# Side-chain substitutions in a minibinder against a YARHG domain protein

The target was a YARHG domain-containing protein from Bacteroidales.

Target sequence: MLFILIIIPKPLLPQATTVSLNDLMAIYSYDIARVKTILASKGFKLSYNGDKFGRVEFYQWYYGRTSHNAEAFMQRYISGDPGNDNWYDDGLEYIVYNPEEFQRLIRSCESIKMELLNSGQKEFTYEDSYIRDPGTFRIYQNDKYWIHFNAVQEADKMIYKVLVRNKPQ

Starting binder: MTLKEKIEELEEIKKKTKDEETSEEAQALIDLIKKAIKDDDGSGDDQGMKHFASFIIRFLLRRLKRE

Co-folded model of the target and the binder:
């Protein structure tokens, strides 16, 4: 009797989302109700819904089974302080673990001819900690936005962060 | 940075700040992180909580620097 074993290899990389560069800019610019609709249609689930932590209004969505070990996170935040720099009043942070998704988003910036402002290697410090994580950064701009691409090595794991912010006035 | 290390950083913010609101916000986040750690079934740190906490800590640290 012959046994045929079919081995289906599991993915070695985290699942990719369908989030495009245009989606990131749209999500940053839309009101939250519309953002919720868009992200739900892309398979994201809401984990933090406008949590006010003092002066911070914070939204988080995740892509995956749980927010504990999700494949990606989308974070929209509004934080303001009258004595602070305006660039911290409003932001979007997209966090992915799939390197191909991160590179696709970078290539999208280049394909629409966004200006590369700066790129390089740096040690990423974690808040007021002496922990330093090596990585790379790229910063693109257009008429409205700065878009930062940070690839950070945290121990054995790469974390890819895409930040969208209004350009300073 | 682990969730336990984030608690340690928040305790330092509480020690340094002169602003009661900042101290209360730091404590509220400590309580949320402790609940997330308590509810963990051993599968490691809650990544959603880590990203949330990282953002709030960064905001509190900026406020502390301006004191």
């Amino acid at each position: 009797m012959l046994f045929i074993l079919i081995i289906i290899p599991k993915p070695l990389l985290p699942q990719a989302t369908t989030v495009s560069l245009n989606d990131l800019m749209a999500i940053y610019s839309y009101d939250i109700a519309r953002v919720k609709t868009i992200l739900a249609s892309k398979g994201f689930k809401l984990s933090y819904n406008g949590d006010k932590f003092g002066r911070v209004e914070f939204y988080q969505w995740y892509y995956g089974r749980t927010s504990h070990n999700a494949e990606a996170f989308m974070q929209r935040y509004i934080s303001g302080d009258p004595g602070n720099d305006n660039w911290y009043d409003d932001g979007l942070e997209y966090i992915v673990y799939n390197p191909e998704e991160f590179q696709r988003l970078i290539r999208s910036c280049e394909s629409i001819k966004m200006e590369l402002l700066n790129s390089g290697q740096k040690e990423f410090t974690y808040e007021d900690s002496y922990i330093r994580d090596p990585g790379t950064f790229r910063i693109y701009q257009n008429d409205k936005y700065w878009i930062h691409f940070n690839a950070v090595q945290e121990a054995d794991k790469m974390i890819y962060k895409v930040l969208v912010r209004n350009k300073p006035q | 940075m682990t969730l336990k290390e984030k608690i340690e950083e928040l305790e330092e913010i509480k020690k340094k700040t002169k602003d009661e609101e900042t101290s209360e916000e730091a404590q509220a986040l400590i309580d949320l992180i402790k609940k997330a750690i308590k509810d963990d079934d051993g599968s490691g740190d809650d990544q959603g909580m880590k990203h949330f906490a990282s953002f709030i800590i960064r905001f509190l640290l900026r406020r502390l620097k301006r004191e």

All structures and binding effects described here were computed, not measured in the laboratory.

## Helix 3 and the loop leading into it

The first trial was K6A/G48L/F52Q. Binder K6 hydrogen-bonded to target Y126, the G48 backbone bonded to target Q60 and S67, and F52 lay against target Y48 and F58. Predicted engagement fell, so the starting binder remained the working design. A6 lost its contact, Q52 kept only Y48, and L48 pressed into the surface around target F73. The binder shifted, perhaps to accommodate the leucine.

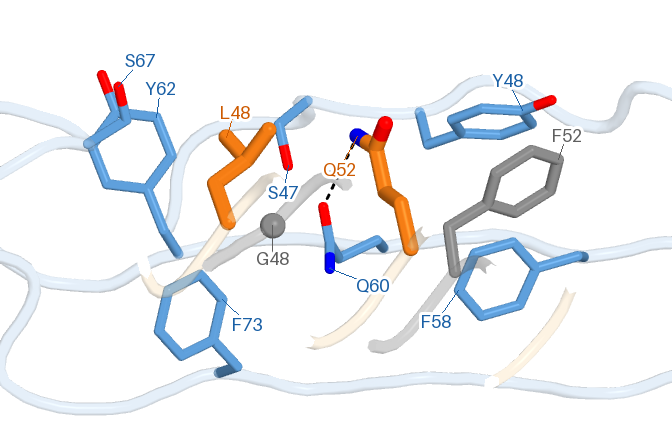
G48L/F52Q near target Y48, F58 and S67, with old side chains gray, new ones orange and target residues blue. Dashes in these pictures mark polar contacts in a single prediction; the text follows the consensus of the predictions, so the two can differ.

G44A/D46V/F59A replaced two loop residues touching target H68 and a phenylalanine resting on target V56. It was likely a severe setback. No reliable pose emerged, so contacts could not explain the loss.

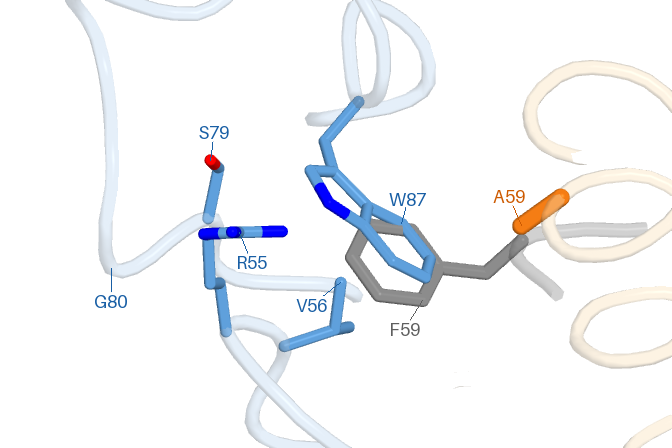
F59A near target R55, V56 and W87.

In A28R/D46E/H51N, the alanine had touched target F53 and the aspartate H68, while the histidine had lain against target F73 and I95 and hydrogen-bonded to Y97. Computed affinity turned out far lower. R28 still reached F53, but E46 lost contact and N51 kept only I95. Asparagine probably could not match a ring that both packed and bonded.

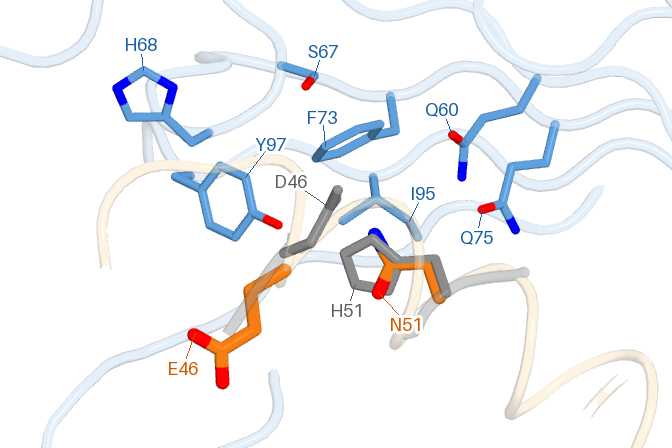
H51N/D46E near target H68, F73, I95 and Y97.

D45E/D46E/I56T altered two aspartates, one grazing and one resting on target H68, and an isoleucine against target F53. It was expected to weaken binding greatly. Yet E45 bonded through its backbone to H68, E46 bonded to target S67, and T56 kept F53, although binder G44 lost its H68 bond. The contacts gave no clear explanation.

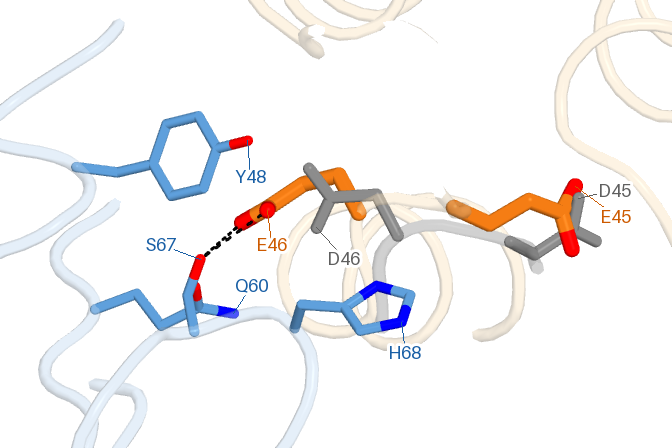
D46E/D45E near target S67 and H68.

Next came A28R/D40K/G48R. A28 touched target F53, D40 grazed target H68, and G48 bonded to target Q60 and S67. Modelled engagement was reduced. R48 spread over the nearby surface but lost the S67 backbone bond, and binder Q47 released H68. The long side chain probably held the two main chains apart.

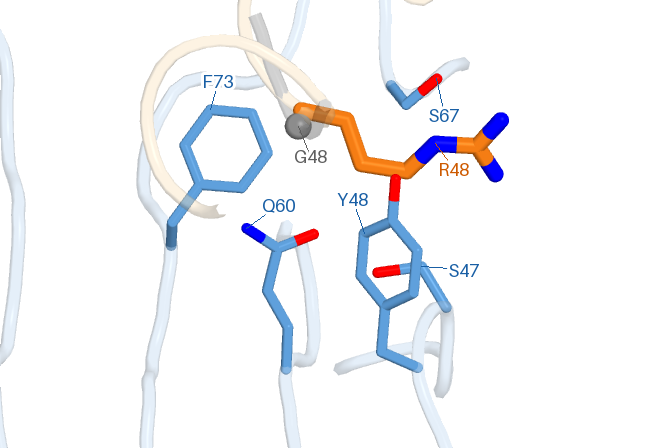
G48R near target Y48, Q60, S67 and F73.

## Along the face of helix 3

F52N/L61I/R66Y replaced the ring against target Y48 and F58, a leucine on target E127, and an arginine brushing target N84. This was likely a major step backward. I61 kept its contact, but N52 bonded to target Q60 instead of covering the aromatics, and the binder moved. A short amide seemed a poor partner for those rings.

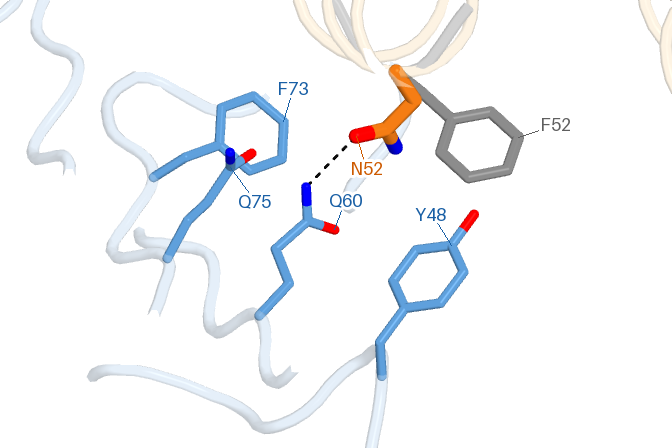
F52N near target Y48 and Q60, with the old binder laid onto the new pose.

G48A/S54K/R66K changed the glycine bonded to target Q60 and S67, a serine bonded to target Y126, and the arginine near target N84. Predicted affinity came out lower. A48 kept its backbone bonds and added packing on target S67 and F73. K54 formed a salt bridge with target E154 but sat near target K161. That repulsion, or the loop's lost bonds to target H68, may have contributed.

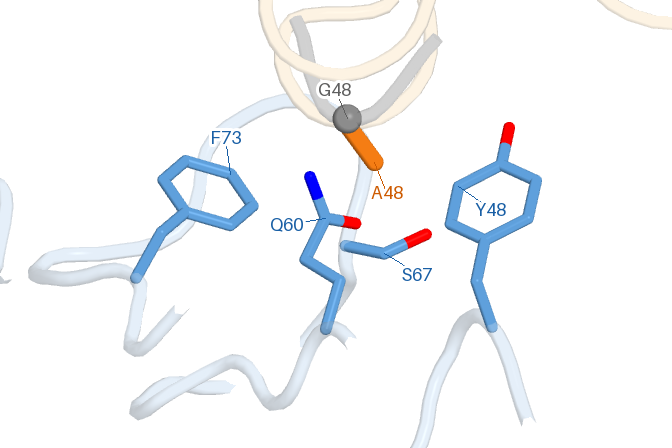
G48A near target Q60, S67 and F73.

In G48P/F55W/R62K, the same glycine was replaced along with F55, which covered target V56, F58 and Y77, and R62, which leaned on target Y88. Binding was expected to weaken. Proline, which has no backbone NH, lost the S67 bond, and W55 kept only Y77, suggesting that neither fitted well. K62 paired with target D89 but approached the like charge of target R165.

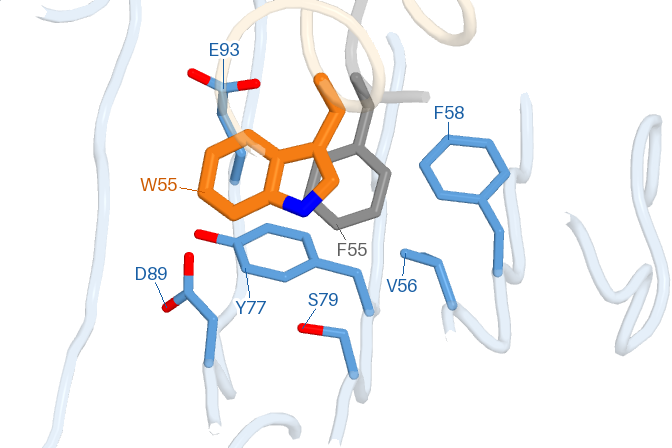
F55W near target V56, F58 and Y77.

I56V/L61E/R66K changed residues that touched target F53, E127 and, faintly, N84. Computed engagement declined. V56 retained F53 and reached target Y88, but E61 made no lasting contact and the pose shifted. Placing a carboxylate beside target E127 plausibly pushed the helix away.

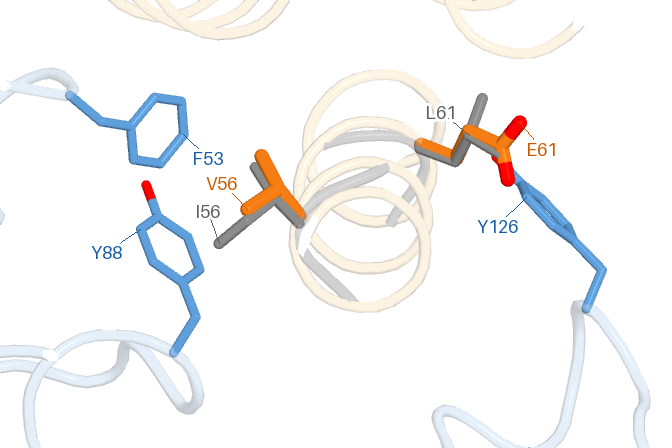
I56V/L61E near target F53, Y88 and Y126, with the old binder laid onto the new pose.

## Around target H68 and F73

Q47L/R62K/R63P replaced a glutamine against target H68 and F73, the arginine on target Y88, and another near target R55. It was likely a large setback. L47 nevertheless kept the backbone bond to H68 and extended its packing to target N69 and Y97. K62 paired with target D89 but lay near R55, and P63 made no contact. Proline within the helix was a plausible cause, though it was never tested alone.

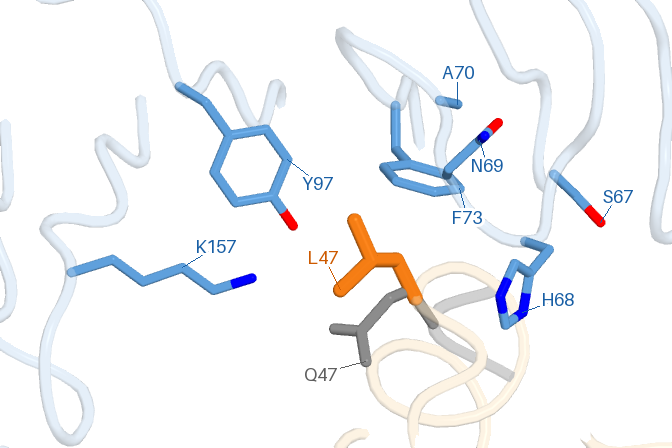
Q47L near target H68, N69, F73 and Y97.

L29F/G48P/F55Y altered a helix 2 leucine on target F53, the glycine at target Q60 and S67, and the ring on target V56, F58 and Y77. Modelled affinity dropped. F29 kept its contact, and Y55 added target Y88 and a bond to the D89 backbone. However, P48 again lost the S67 bond, and the binder shifted and loosened its hold on target H68, which probably outweighed those gains.

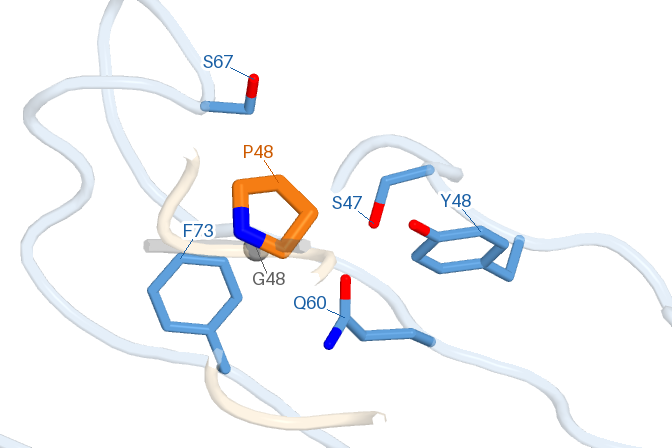
G48P near target Y48, Q60, S67 and F73.

D40S/G44R/D46K changed loop residues that respectively grazed, bonded to and rested on target H68. It was expected to weaken binding sharply. R44 bonded to the backbone of target H68 and A70, but S40 and K46 made no steady contact, and binder S43 and Q47 released H68 as the pose moved. The new loop apparently could not preserve the original seating.

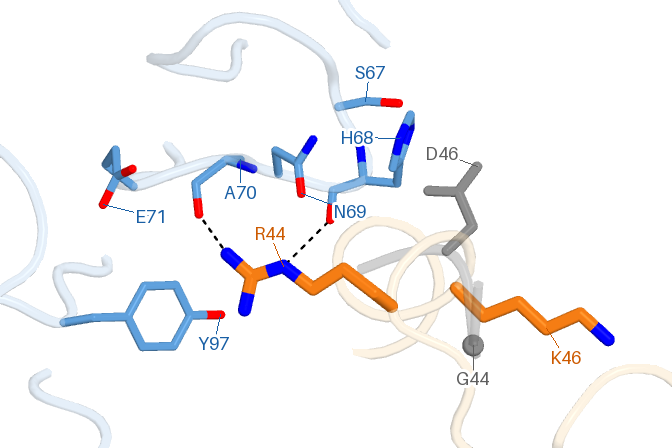
G44R/D46K near target H68, N69 and A70.

G48I/H51S/R58K replaced the glycine at target Q60 and S67, the histidine at target F73, I95 and Y97, and an arginine paired with target E93. Predicted engagement fell steeply. Without a trustworthy pose, crowding at binder position 48 and loss of the histidine ring remained only guesses.

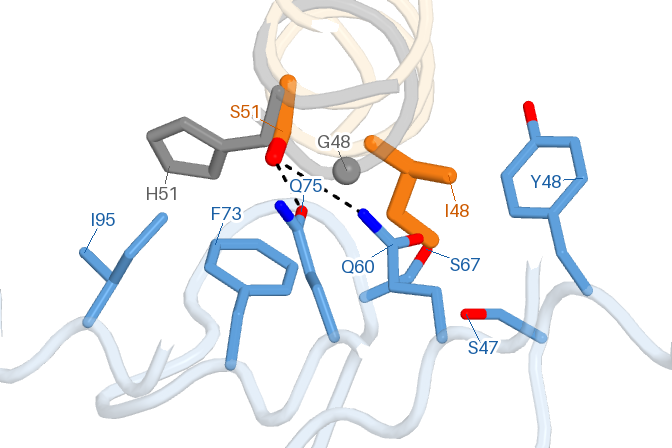
G48I/H51S near target Q60, S67, F73 and I95.

Q47L/G48A/R63A changed the neighbours whose backbones bonded to target H68, Q60 and S67, along with the arginine near target R55. It was likely an improvement, and all three substitutions entered the working design. L47 and A48 preserved those bonds while adding packing, L47 on target N69 and Y97, and A48 on target S67 and F73. A63 removed a like-charge pairing, and binder helix 2 gained contacts with R55. Q47L and G48A had each appeared in losing trials, so their accompanying substitutions probably mattered.

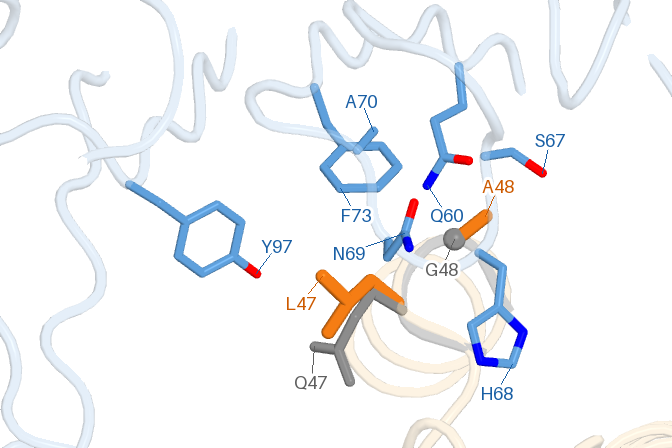
Q47L/G48A near target S67, H68, F73 and Y97.

## The strands around target F53

In E12R/M49V/F59M, the glutamate had made no steady contact, the methionine had brushed target Y48, and the phenylalanine had lain on target R55, V56 and W87. Computed affinity was about unchanged, and the substitutions were not kept. M59 packed against target F53 and V56, suggesting that a flexible hydrophobic chain could stand in for the ring. R12 and V49 remained peripheral.

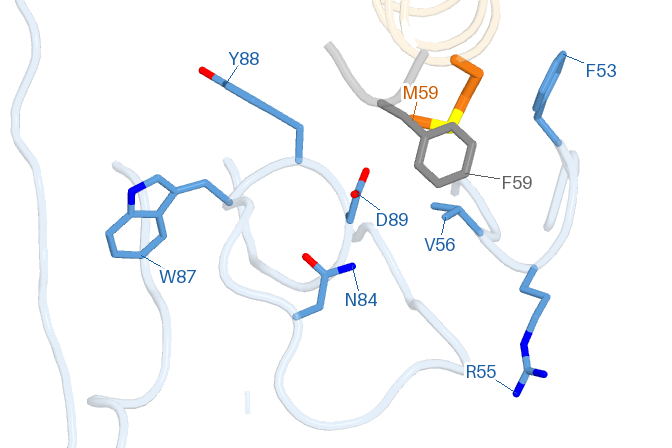
F59M near target F53, R55, V56 and W87.

E12K/F52K/I56V replaced that same free glutamate, the ring against target Y48, F53 and F58, and the isoleucine on F53. It was expected to improve binding and was carried forward. K52 kept the aromatic contacts and added a salt bridge to target D51, while V56 stayed on F53 and K12 only grazed target Y130. Lysine's methylenes probably supplied packing that glutamine and asparagine had not, leaving its amine to meet the aspartate, although no variant isolated this effect.

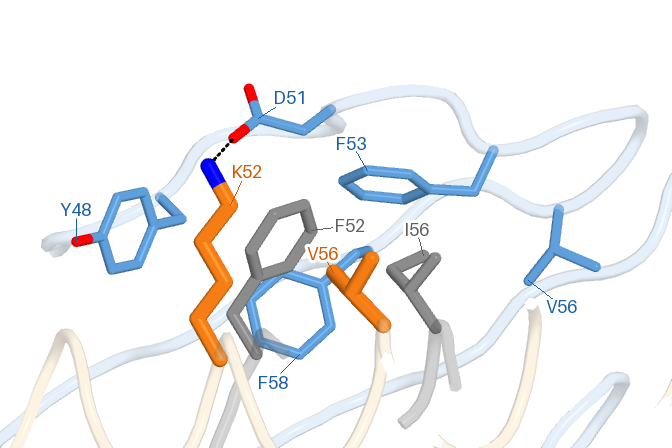
F52K/I56V near target Y48, D51, F53 and F58.

## The whole interface

The best design carried E12K/Q47L/G48A/F52K/I56V/R63A and had a confidently predicted interface.

Final binder: MTLKEKIEELEKIKKKTKDEETSEEAQALIDLIKKAIKDDDGSGDDLAMKHKASFVIRFLLRALKRE

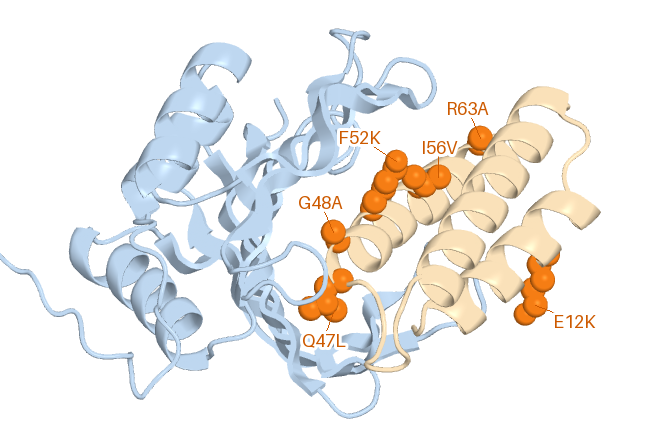
The final complex, with the target pale blue, the binder pale orange and side chains differing from the start as orange spheres.

The predictions favored a binder whose helix 3 began with backbone bonds to target Q60, S67 and H68. Leucine at binder position 47 and alanine at 48 added packing without disturbing those bonds, and H51 supplied both a ring against target F73 and I95 and a bond to Y97. Position 52 suited a long, positive side chain that could cross the target's aromatics and reach D51. Hydrophobic residues at binder positions 55, 56 and 59 covered the patch around target F53, and a small, neutral residue at 63 avoided repulsion from target R55.

The predictions disfavored designs with bulky residues or proline at binder position 48, amides at 52, smaller polar residues at 51, an acid at 61, proline at 63, or substitutions in loop positions 44 to 46. Because substitutions always came in groups, each of these preferences remained an inference.